# Mutations in a minibinder against a DUF3806 domain-containing protein

The target is a DUF3806 domain-containing protein from Chloroflexota.

Target sequence: MAEAAKFLTPEQVRHLAETAEQARAGLSRLAGYEVAYDPTALQLLDEWIDRHLRQFPNPSQGMRLLWVSFLGEMFRYRHRGEWIIQEHDKGRGLAVLCPMESGSLRAVDVSSQVGRRIAHGMSASLAYVYTVISIELKAIQ

Starting binder: MKKRVSKKIFLSFFLPKLFFLLRRSRRKLKKAGKGTPKNIKKAEKKVFKRFFKFSKRVADELKELGYYID

Backbone model:
Amino acid sequence: MAEAAKFLTPEQVRHLAETAEQARAGLSRLAGYEVAYDPTALQLLDEWIDRHLRQFPNPSQGMRLLWVSFLGEMFRYRHRGEWIIQEHDKGRGLAVLCPMESGSLRAVDVSSQVGRRIAHGMSASLAYVYTVISIELKAIQ
Amino acid sequence: MKKRVSKKIFLSFFLPKLFFLLRRSRRKLKKAGKGTPKNIKKAEKKVFKRFFKFSKRVADELKELGYYID
Repeated sequence: MAEAAKFLTPEQVRHLAETAEQARAGLSRLAGYEVAYDPTALQLLDEWIDRHLRQFPNPSQGMRLLWVSFLGEMFRYRHRGEWIIQEHDKGRGLAVLCPMESGSLRAVDVSSQVGRRIAHGMSASLAYVYTVISIELKAIQ
Repeated sequence: MKKRVSKKIFLSFFLPKLFFLLRRSRRKLKKAGKGTPKNIKKAEKKVFKRFFKFSKRVADELKELGYYID
């Protein structure tokens, strides 16, 4: 069997960073002020997703990538993560490999998290999920 | 082998969110021409209620996942 996960190339990482910047600009327009890569932006991302789903219940792959890229860049910037692509029995997904305070590594499956947000609504709030995972990453054994 | 989360770290994730929610609520009222002290106080009360519900939900989830908050 081939690799279960692999790091993205520098060009792929740059593309995701550019996509996340497009998402940040969209969040800034929603907010009416300049949005940073900080946890409060995820409240705005949840709002954007809700508004989008009212018009387009089945978001395009491009729209999904905007949301995935922003969430992943949050983990990269705030938790020193690295983009990876994971292969599962059910397909491929984007994740961010983050160091834990305990010393081990955790793959945060951001594509799956956005998928669950779309499917299940605010019960899978990205602001909530980010907060729980961020606290887990900083937990001490 | 319980996983520990300090109260300081736990709380550090919530104060910026509270301030964000308060500012956004006040701004929304002022934009609508409804930024009276009475309306602001009422909106802030709703923000505090929602904020405490959010923080409790996070704390409960962490306990289900096996974390201890001290």

All structures and binding outcomes here are computed predictions, not assay results.

## Leucine in place of Phe20

Phe20, in the binder's first helix, rests against target Thr40, Gln43 and Leu44. The leucine variant is predicted to bind less tightly than its parent, the starting design. No reliable pose emerges, but leucine may be too small to cover this patch. Phe20 stays.

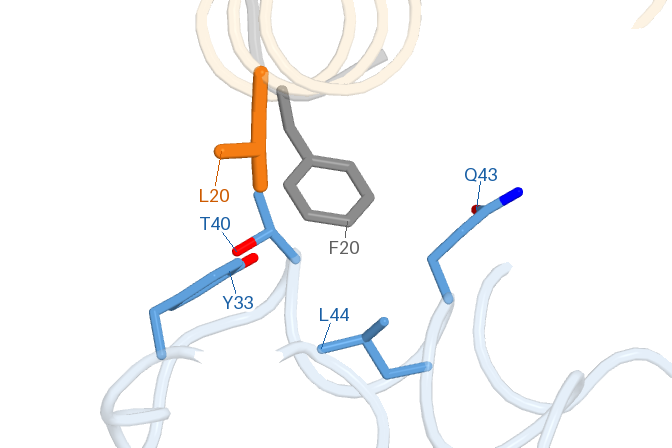
Leucine (orange) in place of Phe20 (gray), overlaid on the parent's pose, with target Tyr33, Thr40, Gln43 and Leu44 in blue. Each close-up shows one of several predicted models, with close polar atoms joined by dashes; a bond that most other predictions lack is treated as absent in the text.

## Isoleucine in place of Lys17

Lys17, also in the first helix, hydrogen-bonds to target Gln43. Judged against the parent, isoleucine confers greatly improved predicted binding.

Ile17 only grazes target Thr40, Gln43 and Thr131. Elsewhere, binder Lys28 gains a salt bridge to target Glu47, while binder Phe54 leaves target Thr131. A plausible reason for the gain is that a charge no longer has to shed water beside these neutral residues. This variant becomes the parent.

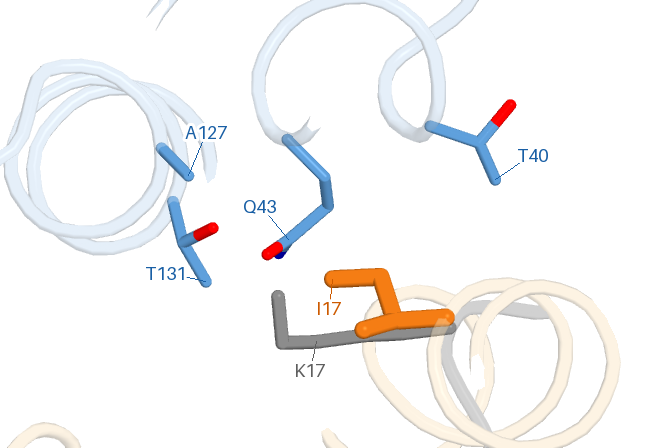
Isoleucine in place of Lys17, with target Thr40, Gln43, Ala127 and Thr131.

## Methionine in place of Val58

Val58, in the binder's second helix, nestles among target Tyr128, Thr131 and Val132. Once methionine is introduced, the binder is expected to grip far more loosely than the parent does. Its placement is uncertain, though the longer side chain may crowd a site that fits valine. Val58 stays.

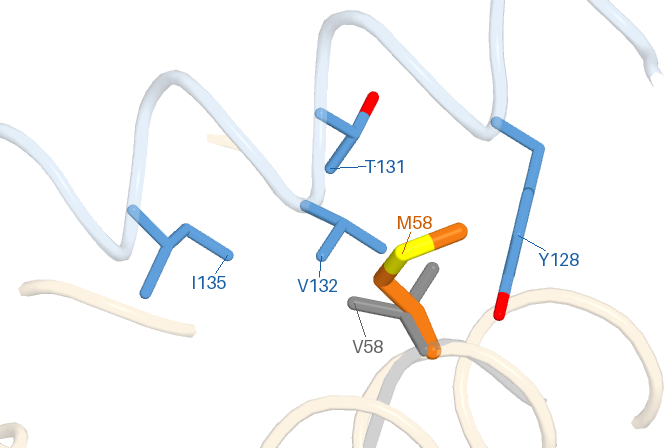
Methionine in place of Val58, overlaid on the parent's pose, with target Tyr128, Thr131 and Val132.

## Alanine in place of Phe51

Phe51, in the second helix, has no consistent target contact. The alanine variant's predicted grip loosens sharply.

The binder shifts, bringing Ala51 against target Gln22 and Leu66. Binder Phe14 loses target Thr131, and binder Lys28 loses its salt bridge. The ring may support the binder's own fold, which would let it matter without touching the target. Phe51 is kept.

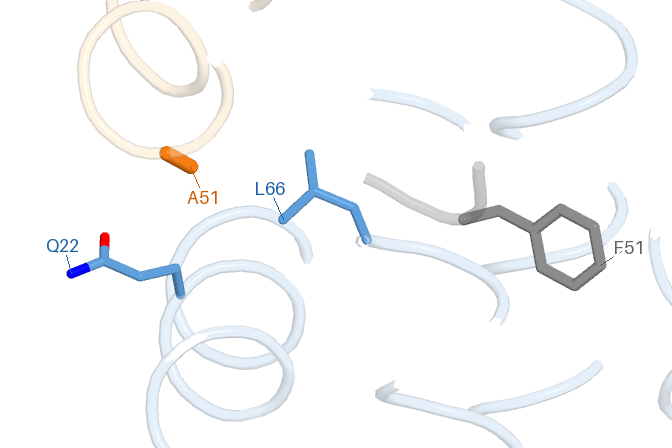
Alanine in place of Phe51, with the parent overlaid on the new pose near target Gln22 and Leu66.

## Leucine in place of Lys2, tyrosine in place of Arg24

Binder Lys2, in a loop, brushes target Ile140 and Gln141. First-helix Arg24 touches target Leu44 and forms a salt bridge with Glu47, near the target's like-charged Arg51. The predicted verdict on binding is much worse. There is no dependable pose, so losing the salt bridge is only a possible cause. Neither mutation is kept.

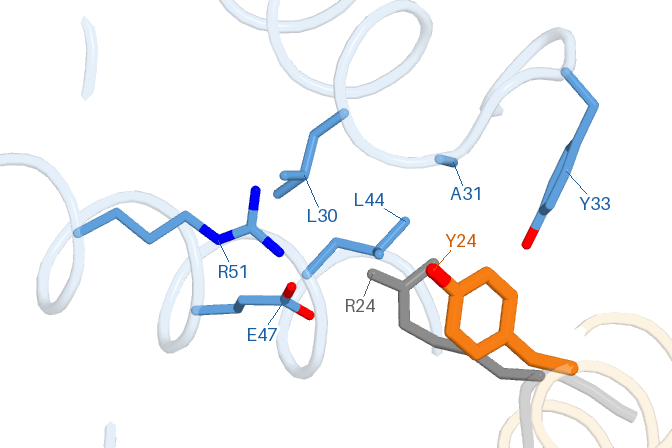
Tyrosine in place of Arg24, overlaid on the parent's pose, with target Leu44, Glu47 and Arg51.

## Histidine in place of Arg4, arginine in place of Tyr67

On the binder's strands, Arg4 makes a backbone-to-backbone hydrogen bond with target Ile140, while Tyr67 hydrogen-bonds to target Glu136 and lies against it and Ala139. This variant is predicted to bind far less tightly than the parent. Its pose is unresolved. Losing the tyrosine ring may hurt, but neither mutation is tested alone, and both are dropped.

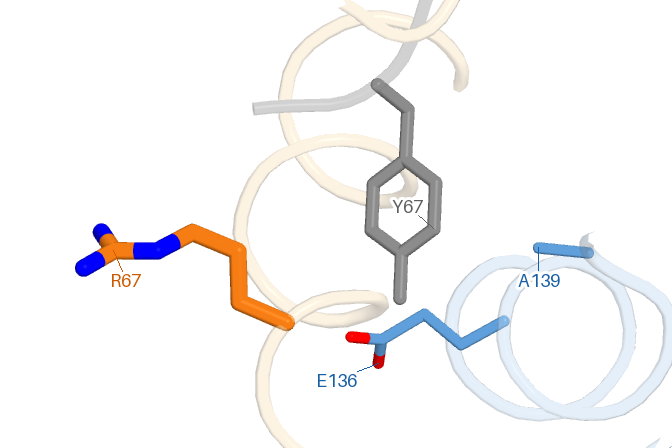
Arginine in place of Tyr67, overlaid on the parent's pose, with target Glu136 and Ala139.

## Leucine in place of both Lys3 and Arg24

First-strand Lys3 skims target Ile140 and Gln141, and binder Arg24 pairs with target Glu47. Against the parent, the two leucines confer greatly diminished predicted binding. No trustworthy pose shows why, although leucine cannot replace that charge pairing. The parent stands.

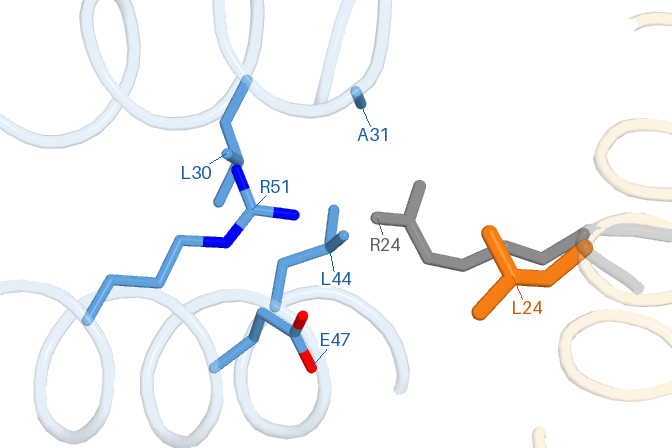
Leucine in place of Arg24, with target Leu44, Glu47 and Arg51.

## Methionine in place of Phe13, threonine in place of Leu21

In the first helix, Phe13 lies against target Ser134, Ile135 and Lys138, and Leu21 just reaches target Gln43. With both mutations made, the binder is expected to grip far more loosely than the parent. The pose is uncertain; the missing ring or threonine's weaker helix preference could contribute. Neither carries forward.

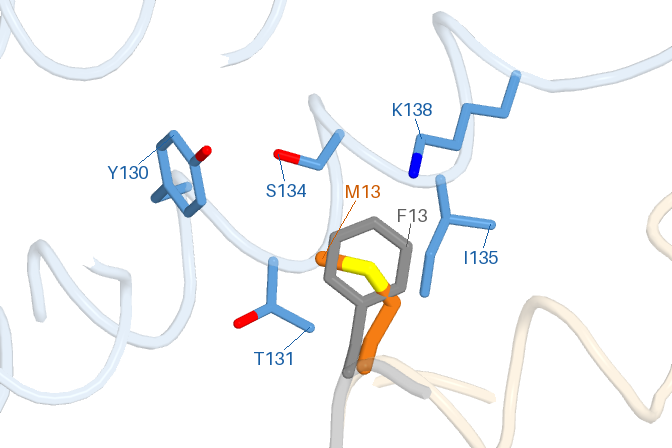
Methionine in place of Phe13, with target Ser134, Ile135 and Lys138.

## Tyrosine in place of Arg57

Second-helix Arg57 hydrogen-bonds to the backbone of target Ser123 and leans on target Tyr128. The tyrosine variant's modelled grip loosens greatly. It cannot be placed reliably, but a rigid ring may miss a backbone that a flexible donor can reach. The parent is unchanged.

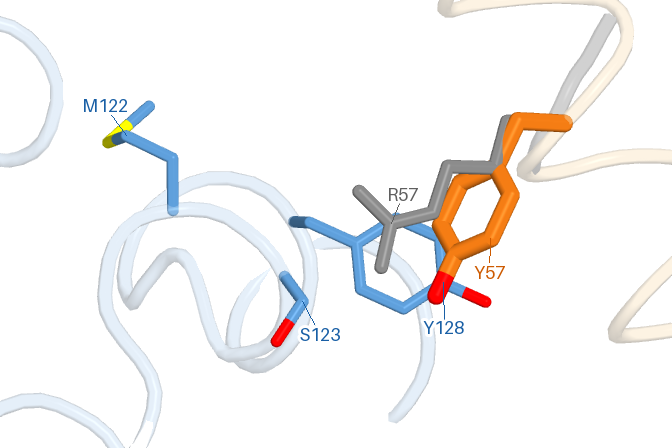
Tyrosine in place of Arg57, overlaid on the parent's pose, with target Met122, Ser123 and Tyr128.

## Isoleucine in place of Phe13, tyrosine in place of Phe20

Binder Phe13 covers target Ser134, Ile135 and Lys138, while binder Phe20 covers target Thr40, Gln43 and Leu44. The computed verdict for this pair is worsened binding.

Tyr20 keeps the same partners and binder Phe54 regains target Thr131, but Ile13 reaches only target Ile135. That reduced coverage may explain the loss, though the added hydroxyl could also matter. Both phenylalanines stay.

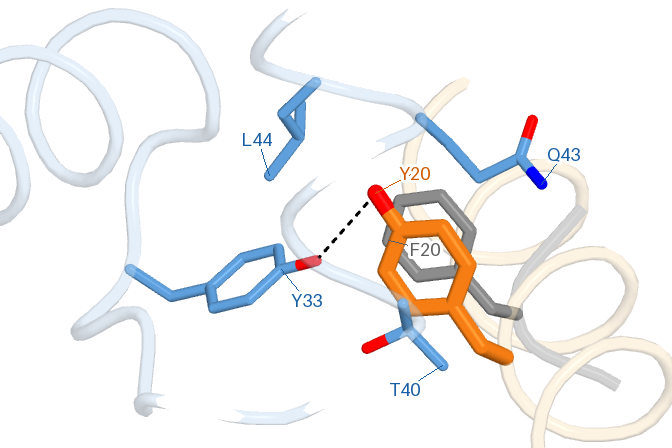
Tyrosine in place of Phe20, with target Tyr33, Thr40, Gln43 and Leu44.

## Glutamate in place of Ile17

Binder Ile17 lightly contacts target Thr40, Gln43 and Thr131. The glutamate variant is predicted to bind far less tightly than the parent, and has no convincing pose. Since lysine also fares much worse than isoleucine, this site seems to disfavor either charge. Ile17 stays.

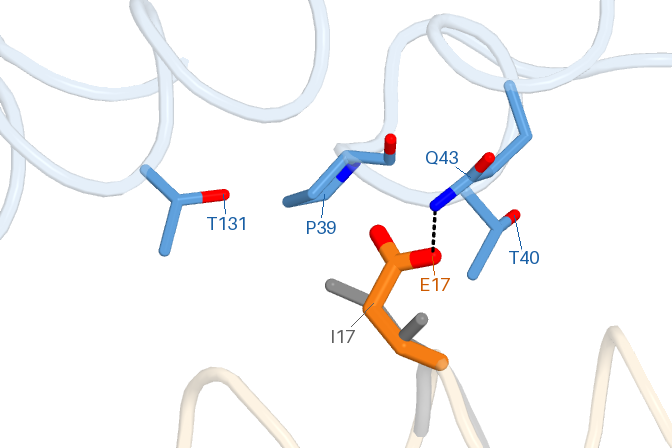
Glutamate in place of Ile17, with target Pro39, Thr40, Gln43 and Thr131.

## Isoleucine in place of Phe54

Second-helix Phe54 sits against target Ala127 and Tyr128. Relative to the parent, isoleucine confers much weaker predicted binding.

Ile54 makes no lasting contact, binder Val58 loses target Thr131, and binder Glu61 loses target Val132. The ring probably helps seat this whole stretch of helix, and it is retained.

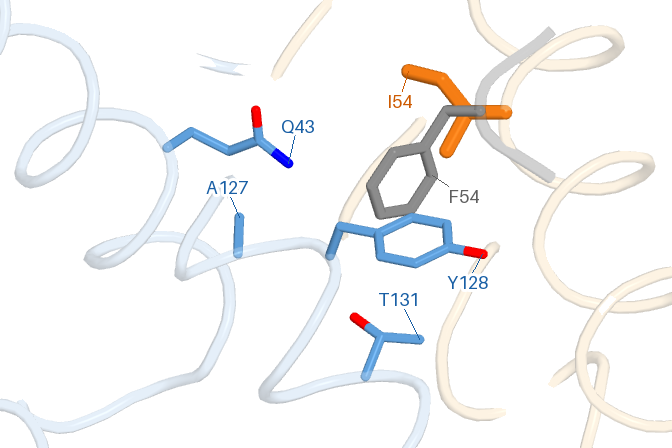
Isoleucine in place of Phe54, with target Gln43, Ala127, Tyr128 and Thr131.

## Isoleucine in place of Phe14

First-helix Phe14 presses on target Thr131. Once isoleucine replaces it, the binder is expected to grip more tightly than the parent does.

Ile14 only skims target Thr131, which binder Phe54 now contacts, while binder Ile9 loses target Lys138. The smaller side chain may let its neighbors settle, though the contacts do not clearly explain the gain. This variant becomes the parent.

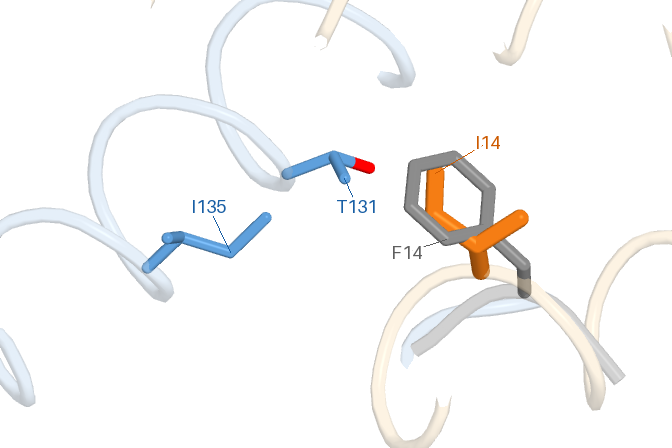
Isoleucine in place of Phe14, with target Thr131 and Ile135.

## Glutamate in place of Phe10, leucine in place of Arg50

First-helix Phe10 rests on target Ile135, and second-helix Arg50 grazes target Gln43. The variant's predicted grip loosens sharply, with no dependable pose. A carboxylate beside a hydrophobic residue could be costly, but so could losing the arginine. Both mutations are dropped.

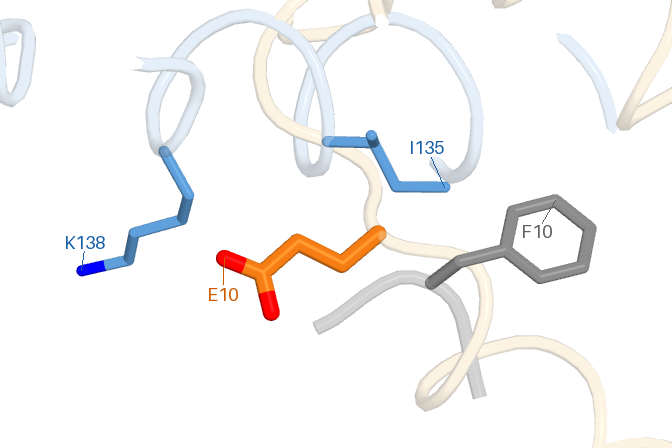
Glutamate in place of Phe10, overlaid on the parent's pose, with target Ile135 and Lys138.

## Threonine in place of Phe13, arginine in place of Pro16

Binder Phe13 now touches target His79, Ser134, Ile135 and Lys138. Pro16, in the same helix, brushes target Thr40. The modelled verdict is weaker binding.

Thr13 retains only target Ile135. Arg16 forms a salt bridge with target Asp38 but approaches target Arg78, so repulsion and lost packing may outweigh the new pairing. The parent stands.

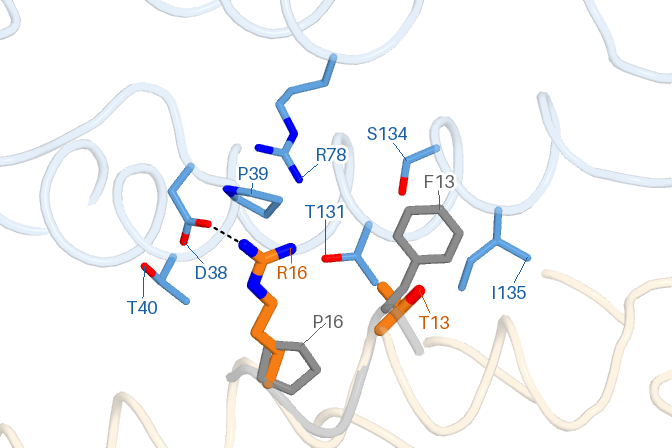
Threonine in place of Phe13 and arginine in place of Pro16, with target Asp38, Arg78 and Ile135.

## Leucine in place of Phe20, valine in place of Arg27

Along the first helix, Phe20 spans target Thr40, Gln43 and Leu44, and Arg27 lies against target Tyr33. This variant is predicted to bind less tightly than the parent.

Leu20 reaches only target Thr40, Val27 has no stable contact, and binder Arg24 trades its salt bridge for target Tyr33. Both replacements look too short, and neither is kept.

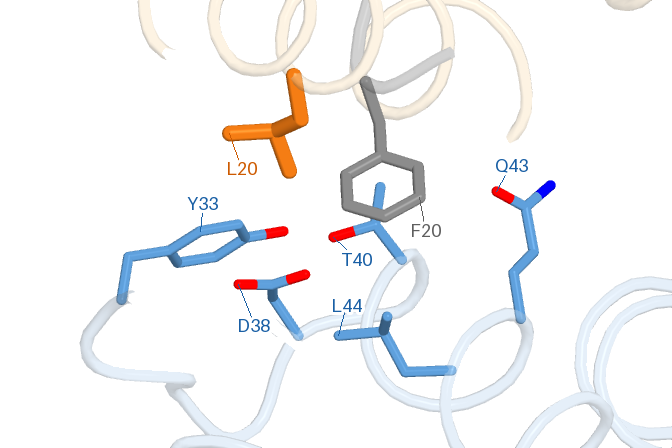
Leucine in place of Phe20, with target Tyr33, Thr40, Gln43 and Leu44.

## Tyrosine in place of Arg50

Binder Arg50 makes only glancing contact with target Gln43. Judged against the parent, tyrosine confers greatly diminished predicted binding. The pose is unresolved, and so light a contact does not explain the loss. Arg50 stays.

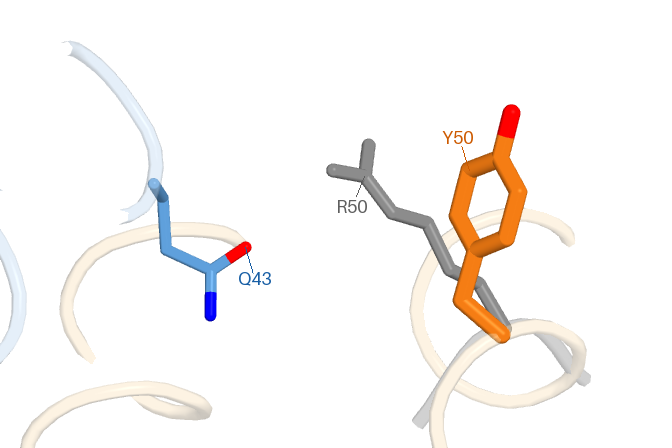
Tyrosine in place of Arg50, overlaid on the parent's pose, with target Gln43.

## Lysine in place of Arg57, arginine in place of Glu61

Second-helix Arg57 hydrogen-bonds to the target backbone at Met122 and Ser123, and touches Ser123 and Tyr128. Binder Glu61 hydrogen-bonds to target Tyr128 and lies against it and Val132. With both mutations made, the binder is expected to grip more tightly than the parent.

Lys57 keeps the bond to target Ser123 and contact with Tyr128, while Arg61 covers target Tyr128 and Val132 without a hydrogen bond. These contacts do not explain the gain, and neither mutation can be credited alone. Both carry forward.

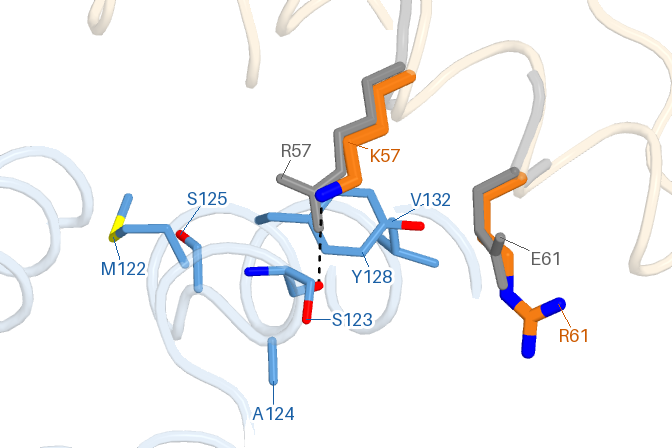
Lysine in place of Arg57 and arginine in place of Glu61, with target Met122, Ser123, Tyr128 and Val132.

## What this target wants from a binder

The best-ranked design combines Ile14, Ile17, Lys57 and Arg61. It has a confidently modelled interface and is predicted to bind far better than the start.

Final binder: MKKRVSKKIFLSFILPILFFLLRRSRRKLKKAGKGTPKNIKKAEKKVFKRFFKFSKKVADRLKELGYYID

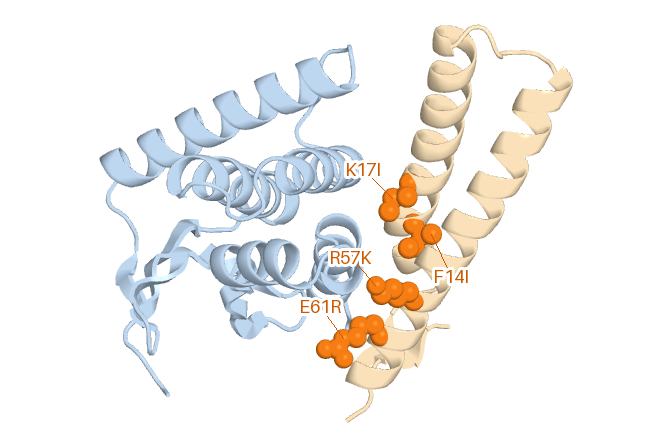
The final complex, with the target pale blue, the binder pale orange and side chains that differ from the start as orange spheres.

On the binder's first helix, the predictions favor phenylalanine at 10 and 13 against target Ile135, and at 20 across target Thr40, Gln43 and Leu44. They prefer isoleucine over a ring at 14 and over a charge at 17. Binder Arg24 and Lys28 supply positive partners for target Glu47. The evidence for positions 10, 13 and 24 comes from paired mutations.

On the second helix, they favor aromatic Phe54 and compact Val58 against target Tyr128 and Thr131, flanked by long, basic side chains at 50, 57 and 61. The binder's strands add a backbone bond from position 4 to target Ile140 and a hydrogen bond from Tyr67 to target Glu136.

The predictions argue against shrinking the rings at binder positions 13, 20 and 54, lengthening Val58, or putting tyrosine at 50 or 57. They also favor keeping Phe51, even though it makes no consistent contact with the target.